User: The target is a DUF192 domain-containing protein: MYYLLIDPAKKTVLAENLQIASNPLQRMSGLLGKNYLPYGEGLLLVPCNSIHTFFMRFPIDILFLDRFYKVLRIVENLQPYRLALHLKAFQTVELPAGTVCKLNTEVGSNLTLLKN

The starting nanobody, numbered sequentially like the target, is: QVQLQESGGGLVQAGGSLRLSCAASGNVSSINYMGWYRQAPGKERELVASINDIGTTNYADSVKGRFTISRDNAKNTVYLQMNSLKPEDTAVYYCAAGTVRRVSGSSFGYEIYEYWGQGTQVTVSS

Predicted starting complex, target first:
């Protein structure tokens, strides 16, 4: 099932086809095996406060969120073979690299999910 | 068009409780999320709480643990239960309803529009 991820205050759409990875195997595999992540796609890992890009083939943008979808930390253009974490995060969004810059997403933004 | 009618505001002493209601009418099937904002004199309007069509809620940090948003889908109404009220909660509270629709011809073309109620005054005395 796919979701829209939006920022109502900025009136921007961060992803139109966001998938949710909620079981341990889905969270572990993430985006592995893909050659790229198309603009408009994304992955929400829940629960999740840390991610790695080992063996990935492309960079991504990362949003660390609290349980109410408030942006706590942003890591733009995270390259393959790296780690990122935010211990207070409840969940994490992976987006195509450049999404945050294009949409001017900020720490403190209150995001929401909608059925697509 | 969507119309929003707020109710439940008033004067209450610190530590008290109020329950705000917001009933939506008109093209209610187009609503994707509803929420409450507040504006104190001389301040910018800020989000208090919101709820979307899958039940996901957002809260401002200043109200977490004290305020609860809920939705009655049958009545197209959202509620804000405000407990342990403080003088700094004094503001005009506005109901908002958001709609999101695809704009044809663009792969990422969505339009987000918000409808607003008239506001209801909440005053918390010390």
């Amino acid at each position: 099932m796919y979701y829209l991820l939006i920022d109502p205050a900025k009136k921007t759409v961060l992803a139109e086809n966001l998938q949710i990875a909620s079981n341990p195997l889905q969270r572990m595999s993430g985006l592995l095996g893909k050659n790229y992540l198309p603009y408009g796609e994304g992955l929400l890992l829940v629960p999740c406060n840390s991610i790695h890009t080992f063996f990935m083939r492309f960079p991504i943008d990362i949003l660390f969120l609290d349980r109410f979808y408030k942006v706590l930390r942003i890591v733009e253009n995270l390259q393959p073979y790296r780690l990122a974490l935010h211990l207070k995060a409840f969940q994490t969004v992976e987006l195509p690299a450049g999404t945050v810059c294009k949409l001017n997403t900020e720490v403190g933004s209150n995001l929401t999910l909608l059925k697509n | 068009q969507v119309q929003l009618q707020e109710s439940g505001g008033g004067l209450v002493q610190a530590g008290g409780s109020l329950r705000l209601s917001c009933a939506a009418s008109g093209n209610v099937s187009s609503i994707n999320y509803m929420g409450w904002y507040r504006q104190a004199p001389g301040k910018e309007r800020e989000l208090v709480a919101s709820i979307n069509d899958i039940g996901t809620t957002n809260y401002a940090d200043s109200v977490k643990g004290r305020f609860t948003i809920s939705r009655d889908n049958a009545k197209n109404t959202v509620y804000l239960q405000m407990n342990s009220l403080k003088p700094e909660d004094t503001a005009v509270y506005y109901c908002a309803a958001g709609t999101v629709r695809r704009v044809s011809g663009s792969s990422f073309g969505y339009e987000i529009y918000e409808y607003w109620g008239q506001g209801t005054q909440v005053t918390v005395s010390s």

Advisor: All structures and binding effects here are computed predictions, not measurements.

User: Does S107P in the binder make it stronger or weaker than the starting design?

Advisor: Neither; it is predicted to bind equivalently. In CDR3, S107 only grazes target E16, and proline finds no steady partner. The starting design remains the running best.

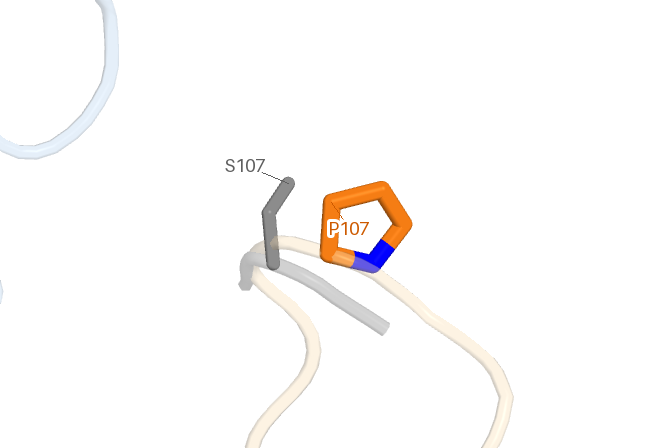
S107P is shown with the old side chain gray and the new one orange; target residues, blue in other close-ups, are too distant to appear. Throughout, dashed lines are the polar contacts of just the one model drawn; the discussion ignores those that don't recur across predictions.

User: Is the T57L mutant going to bind worse?

Advisor: No, far better, by prediction. In CDR2, T57 hardly reaches target F68, whereas leucine packs against it, plausibly because a longer nonpolar side chain suits the aromatic ring. Binder I54 also gains contact with target L114. T57L is carried forward.

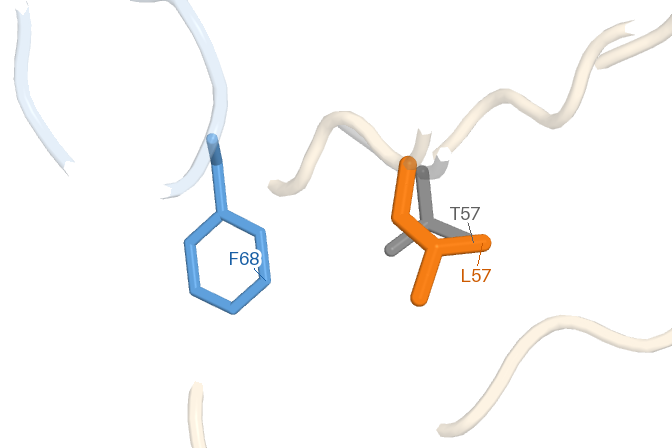
T57L is shown beside target F68.

User: Would I112T leave binding unaffected?

Advisor: No, predicted binding drops sharply. I112 in CDR3 rests against target I6 and K11, and the smaller, polar threonine probably cannot replace that hydrophobic packing. The mutant has no reliable modelled pose, so its contacts are unknown.

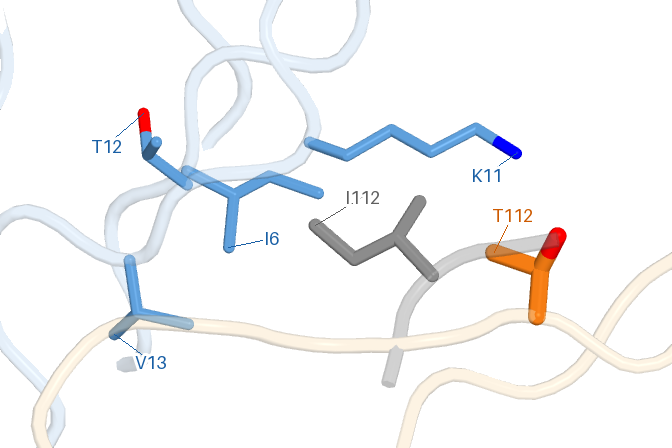
I112T is shown with target I6, K11, T12 and V13.

User: Is I54V a stronger binder than the running best, or a weaker one?

Advisor: A weaker one, as modelled. Both side chains at this CDR2 position touch target Y3, L113, L114 and K115, so the contacts don't explain the loss. Valine, one carbon smaller, may fill the space less snugly.

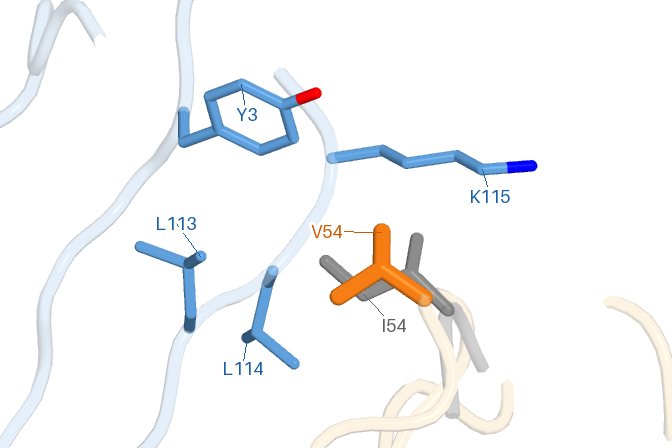
I54V is shown among target Y3, L113, L114 and K115.

User: Will E114M bind the target worse?

Advisor: Yes, it is predicted to. E114 in CDR3 forms a salt bridge with target K11, while neutral methionine merely brushes K11 and P8. Binder Y110 gains a hydrogen bond to target N116, but binder Y33 loses target I6. The missing charge pair is the likely cost.

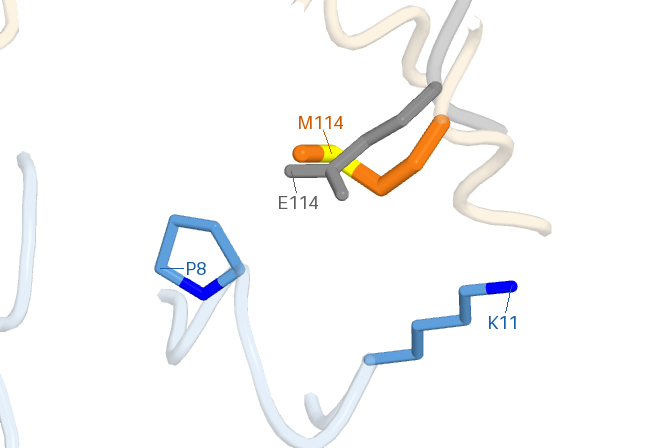
E114M is shown near target P8 and K11.

User: Is it true that L57E would make no difference to binding?

Advisor: No, binding is expected to drop. Glutamate scarcely meets target F68, where leucine packs, and binder I54 loses target L114. Threonine shows the same pattern, suggesting that this spot rewards a hydrophobic side chain.

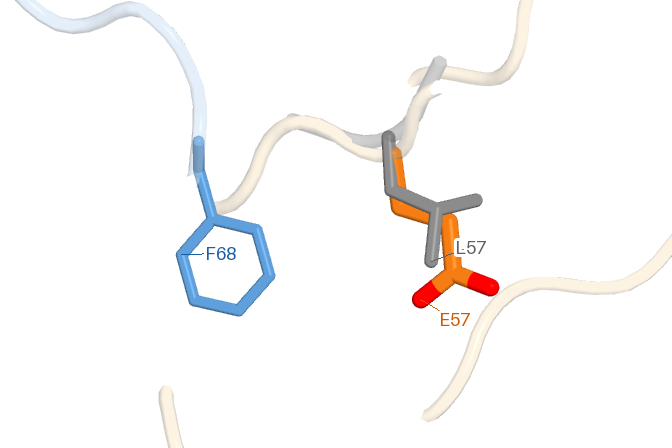
L57E is shown beside target F68.

User: Which better describes Y33T, stronger or weaker?

Advisor: Much weaker, in the prediction. Y33 in CDR1 lies against target I6 and P8, a nonpolar patch that threonine is probably too short to cover. The mutant cannot be placed confidently on the target, so that inference rests on the old contacts.

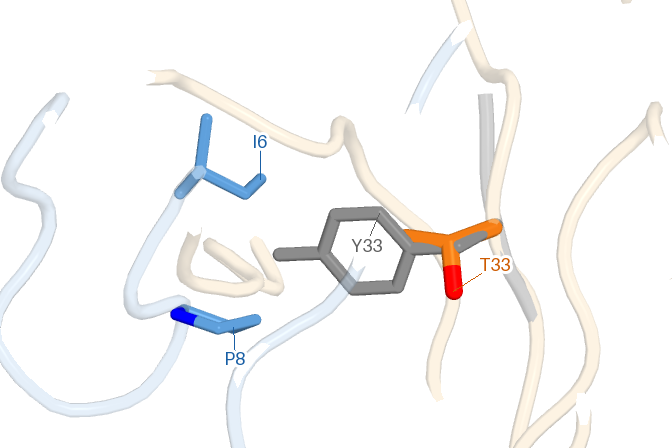
Y33T is laid onto the earlier design's pose, with target I6 and P8.

User: Is R102H+E114L going to bind worse?

Advisor: Yes, far worse, as computed. In CDR3, R102 grazes target E16 and N116, and histidine keeps no stable contact. Binder L114 packs against target K11 but cannot form glutamate's salt bridge. Packing also shifts around binder Y33, I54, Y110 and I112. The lost bridge may contribute, but the effects of the two changes cannot be separated.

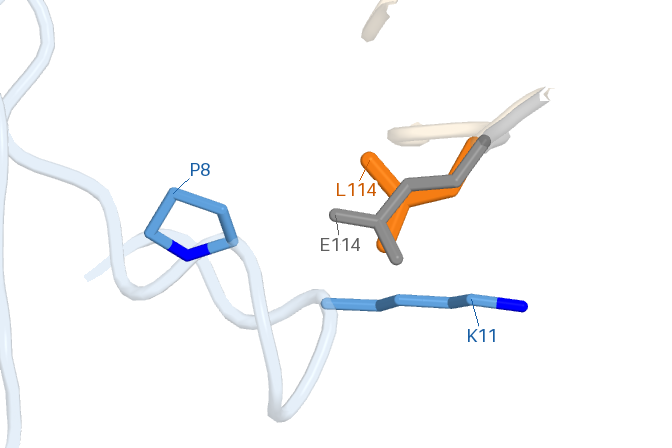
E114L is shown with target P8 and K11.

User: Would binding be unaffected by N58Y?

Advisor: No, it is predicted to fall steeply. N58 in CDR2 hydrogen-bonds to the target backbone at F68 and L111. Such bonds need precise geometry, which a bulky tyrosine probably cannot match, though the mutant gives no trustworthy pose to inspect.

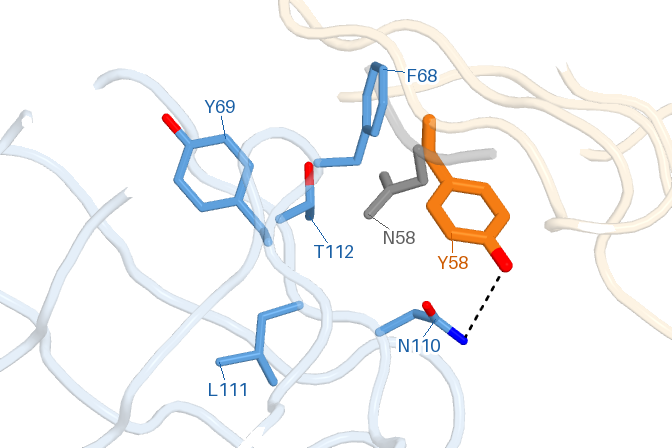
N58Y is shown with target F68, Y69, N110, L111 and T112.

User: Does F108L make a stronger binder or a weaker one?

Advisor: A stronger one, by prediction. In the running best, F108 in CDR3 contacts target Y39 and G40; leucine keeps those and adds V13, A15 and E16. It may settle in more easily than a rigid ring, although phenylalanine also reaches those residues in the starting design. F108L joins T57L.

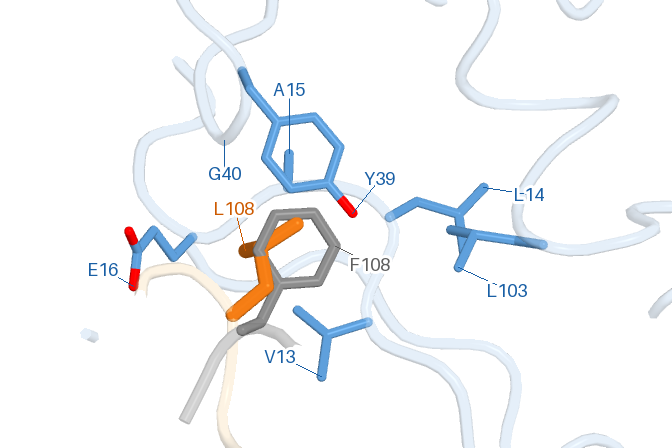
F108L is shown with target residues including V13, A15, E16, Y39 and G40.

User: Will L108I bind worse?

Advisor: Yes, modelled binding is worse. Leucine's packing with target V13, A15, E16, Y39 and G40 shrinks to a glancing touch on E16. The side chains are equal in size, so isoleucine's branching next to the backbone probably spoils the fit.

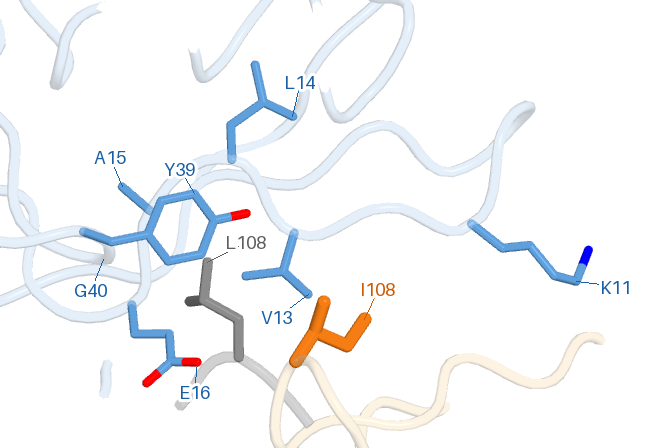
L108I is shown with target residues including V13, A15, E16, Y39 and G40.

User: Would S107P, made on the present running best, leave binding unaffected?

Advisor: No, predicted binding rises. Serine only skims target E16 and Y39, while proline lies against Y39. The same change is neutral in the starting design, so the neighboring binder L108 may now position the loop for proline to meet the aromatic residue. S107P is kept.

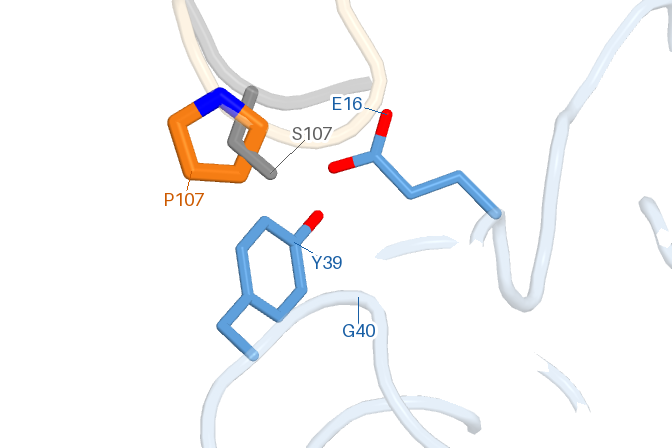
S107P is shown with target E16, Y39 and G40.

User: Is E114D stronger or weaker than the running best?

Advisor: Neither; computed binding is equivalent. Aspartate gives up glutamate's packing on target K11 but retains the salt bridge, and binder T56 and D61 gain packing on target T112 and K70, respectively. Charge seems to matter more than length here. E114 stays.

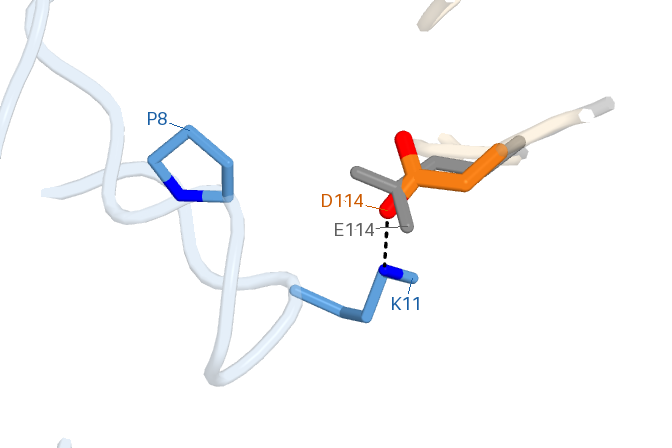
E114D is shown near target P8 and K11.

User: Is Y110R going to bind worse?

Advisor: Yes, that is the prediction. Y110 in CDR3 packs against target L4, V13 and E16 and hydrogen-bonds to E16 and N116. Arginine keeps these partners, now forming a salt bridge with E16. However, binder R102 loses its own bridge to that residue, and binder L108 loses packing on target L14 and E16. The new charge may simply displace existing interactions.

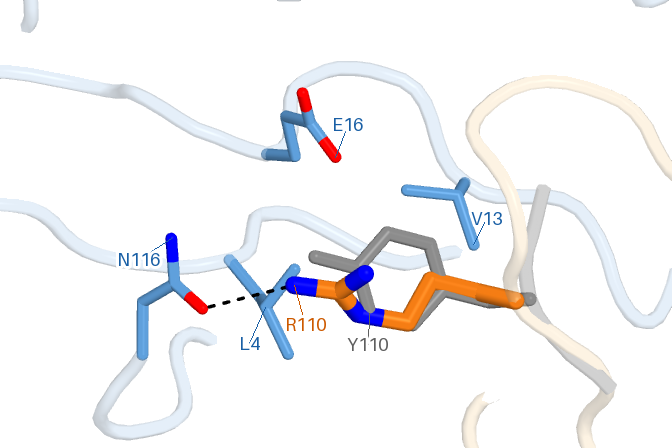
Y110R is shown with target L4, V13, E16 and N116.

User: Is it true that L108S would leave binding as it is?

Advisor: No, it is expected to drop. Leucine covers target V13 through E16, Y39 and G40, with a backbone hydrogen bond to E16. Serine holds none of these steadily, presumably being too small and polar. Binder E114 also loses packing on target K11.

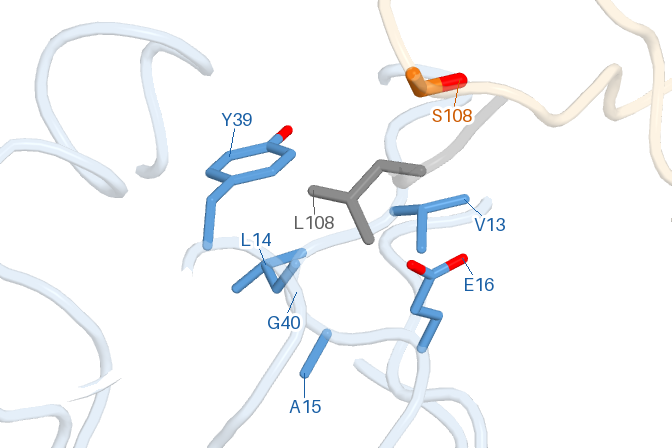
L108S is shown with target V13 through E16, Y39 and G40.

User: Which better describes N52S+T56A, stronger or weaker?

Advisor: Stronger, as modelled. In CDR2, S52 keeps asparagine's hydrogen bond to the backbone of target L113 but gives up target T112 and L114. Binder A56, like threonine, rests on target Y69. Binder Y33 and D53 gain packing on target L114, and D53 also on K115. Smaller side chains may let their neighbors approach more closely, but neither change can be credited alone. Both are carried forward.

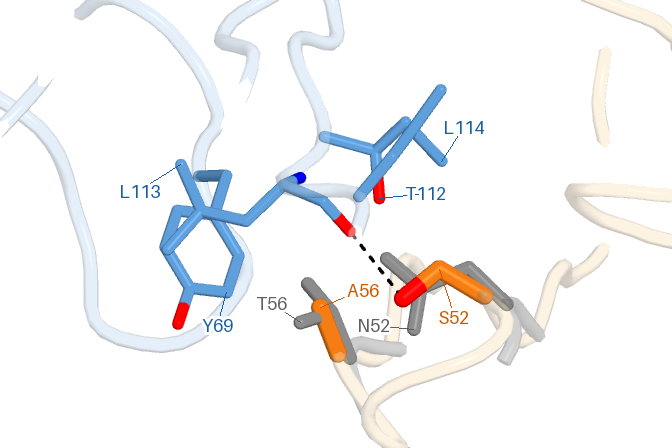
N52S+T56A is shown with target Y69, T112, L113 and L114.

User: Will A56D bind the target worse?

Advisor: Yes, predicted binding is worse. Aspartate keeps alanine's packing on target Y69, adds a hydrogen bond to it and reaches target L113, so the contacts don't account for the loss. Partly burying a charge may cost more than they return.

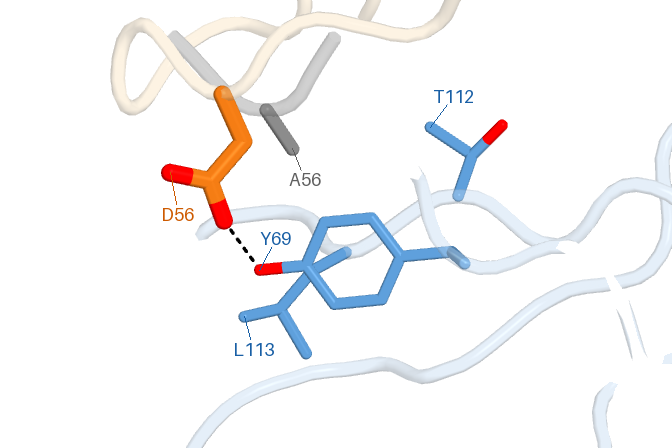
A56D is shown with target Y69, T112 and L113.

User: Would I112L leave binding unaffected?

Advisor: Yes, essentially, by prediction. Leucine retains target I6 and K11 but loses T12 and V13, and binder E114 loses packing on target K11. Given the threonine result, hydrophobic bulk against I6 and K11 seems to be what counts. I112 stays.

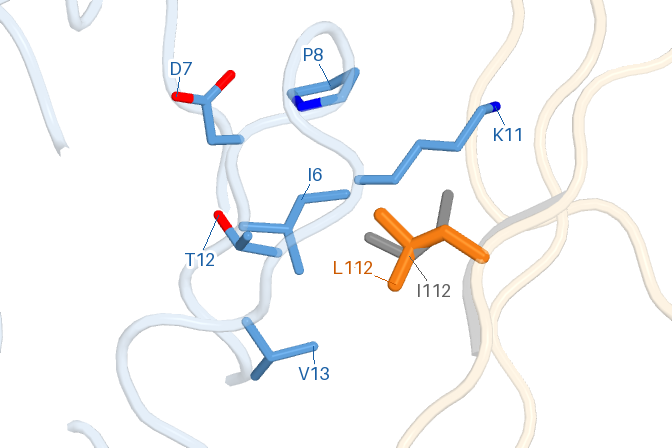
I112L is shown with target residues including I6, K11, T12 and V13.

User: Which design is best overall?

Advisor: The one carrying N52S+T56A+T57L+S107P+F108L, which has a confidently modelled interface and is predicted to bind far better than the start: QVQLQESGGGLVQAGGSLRLSCAASGNVSSINYMGWYRQAPGKERELVASISDIGALNYADSVKGRFTISRDNAKNTVYLQMNSLKPEDTAVYYCAAGTVRRVSGSPLGYEIYEYWGQGTQVTVSS

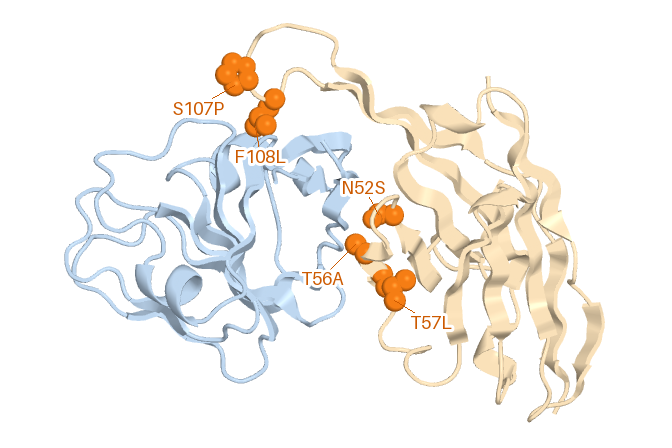
The whole final complex is shown with the target pale blue, the binder pale orange and the side chains that differ from the start as orange spheres.

User: What does this target want from a binder?

Advisor: The predictions favor well-fitted nonpolar side chains: leucine at binder position 57 against target F68, leucine at 108 across target V13 through E16, Y39 and G40, and, with those in place, proline at 107 against target Y39. They also favor keeping binder Y33 over target I6 and P8, isoleucine at 54, and isoleucine or leucine at 112.

Among polar contacts, they favor binder N58 for its bonds to the target backbone and an acidic residue at binder position 114 facing target K11. Small residues at binder positions 52 and 56 are favored as a pair.

On the binder, they argue against shrinking the side chains at 33, 54 or 112, putting polar ones at 57 or 108, or using isoleucine at 108. They also disfavor aspartate at 56 and arginine at 110, even though each makes a new polar contact.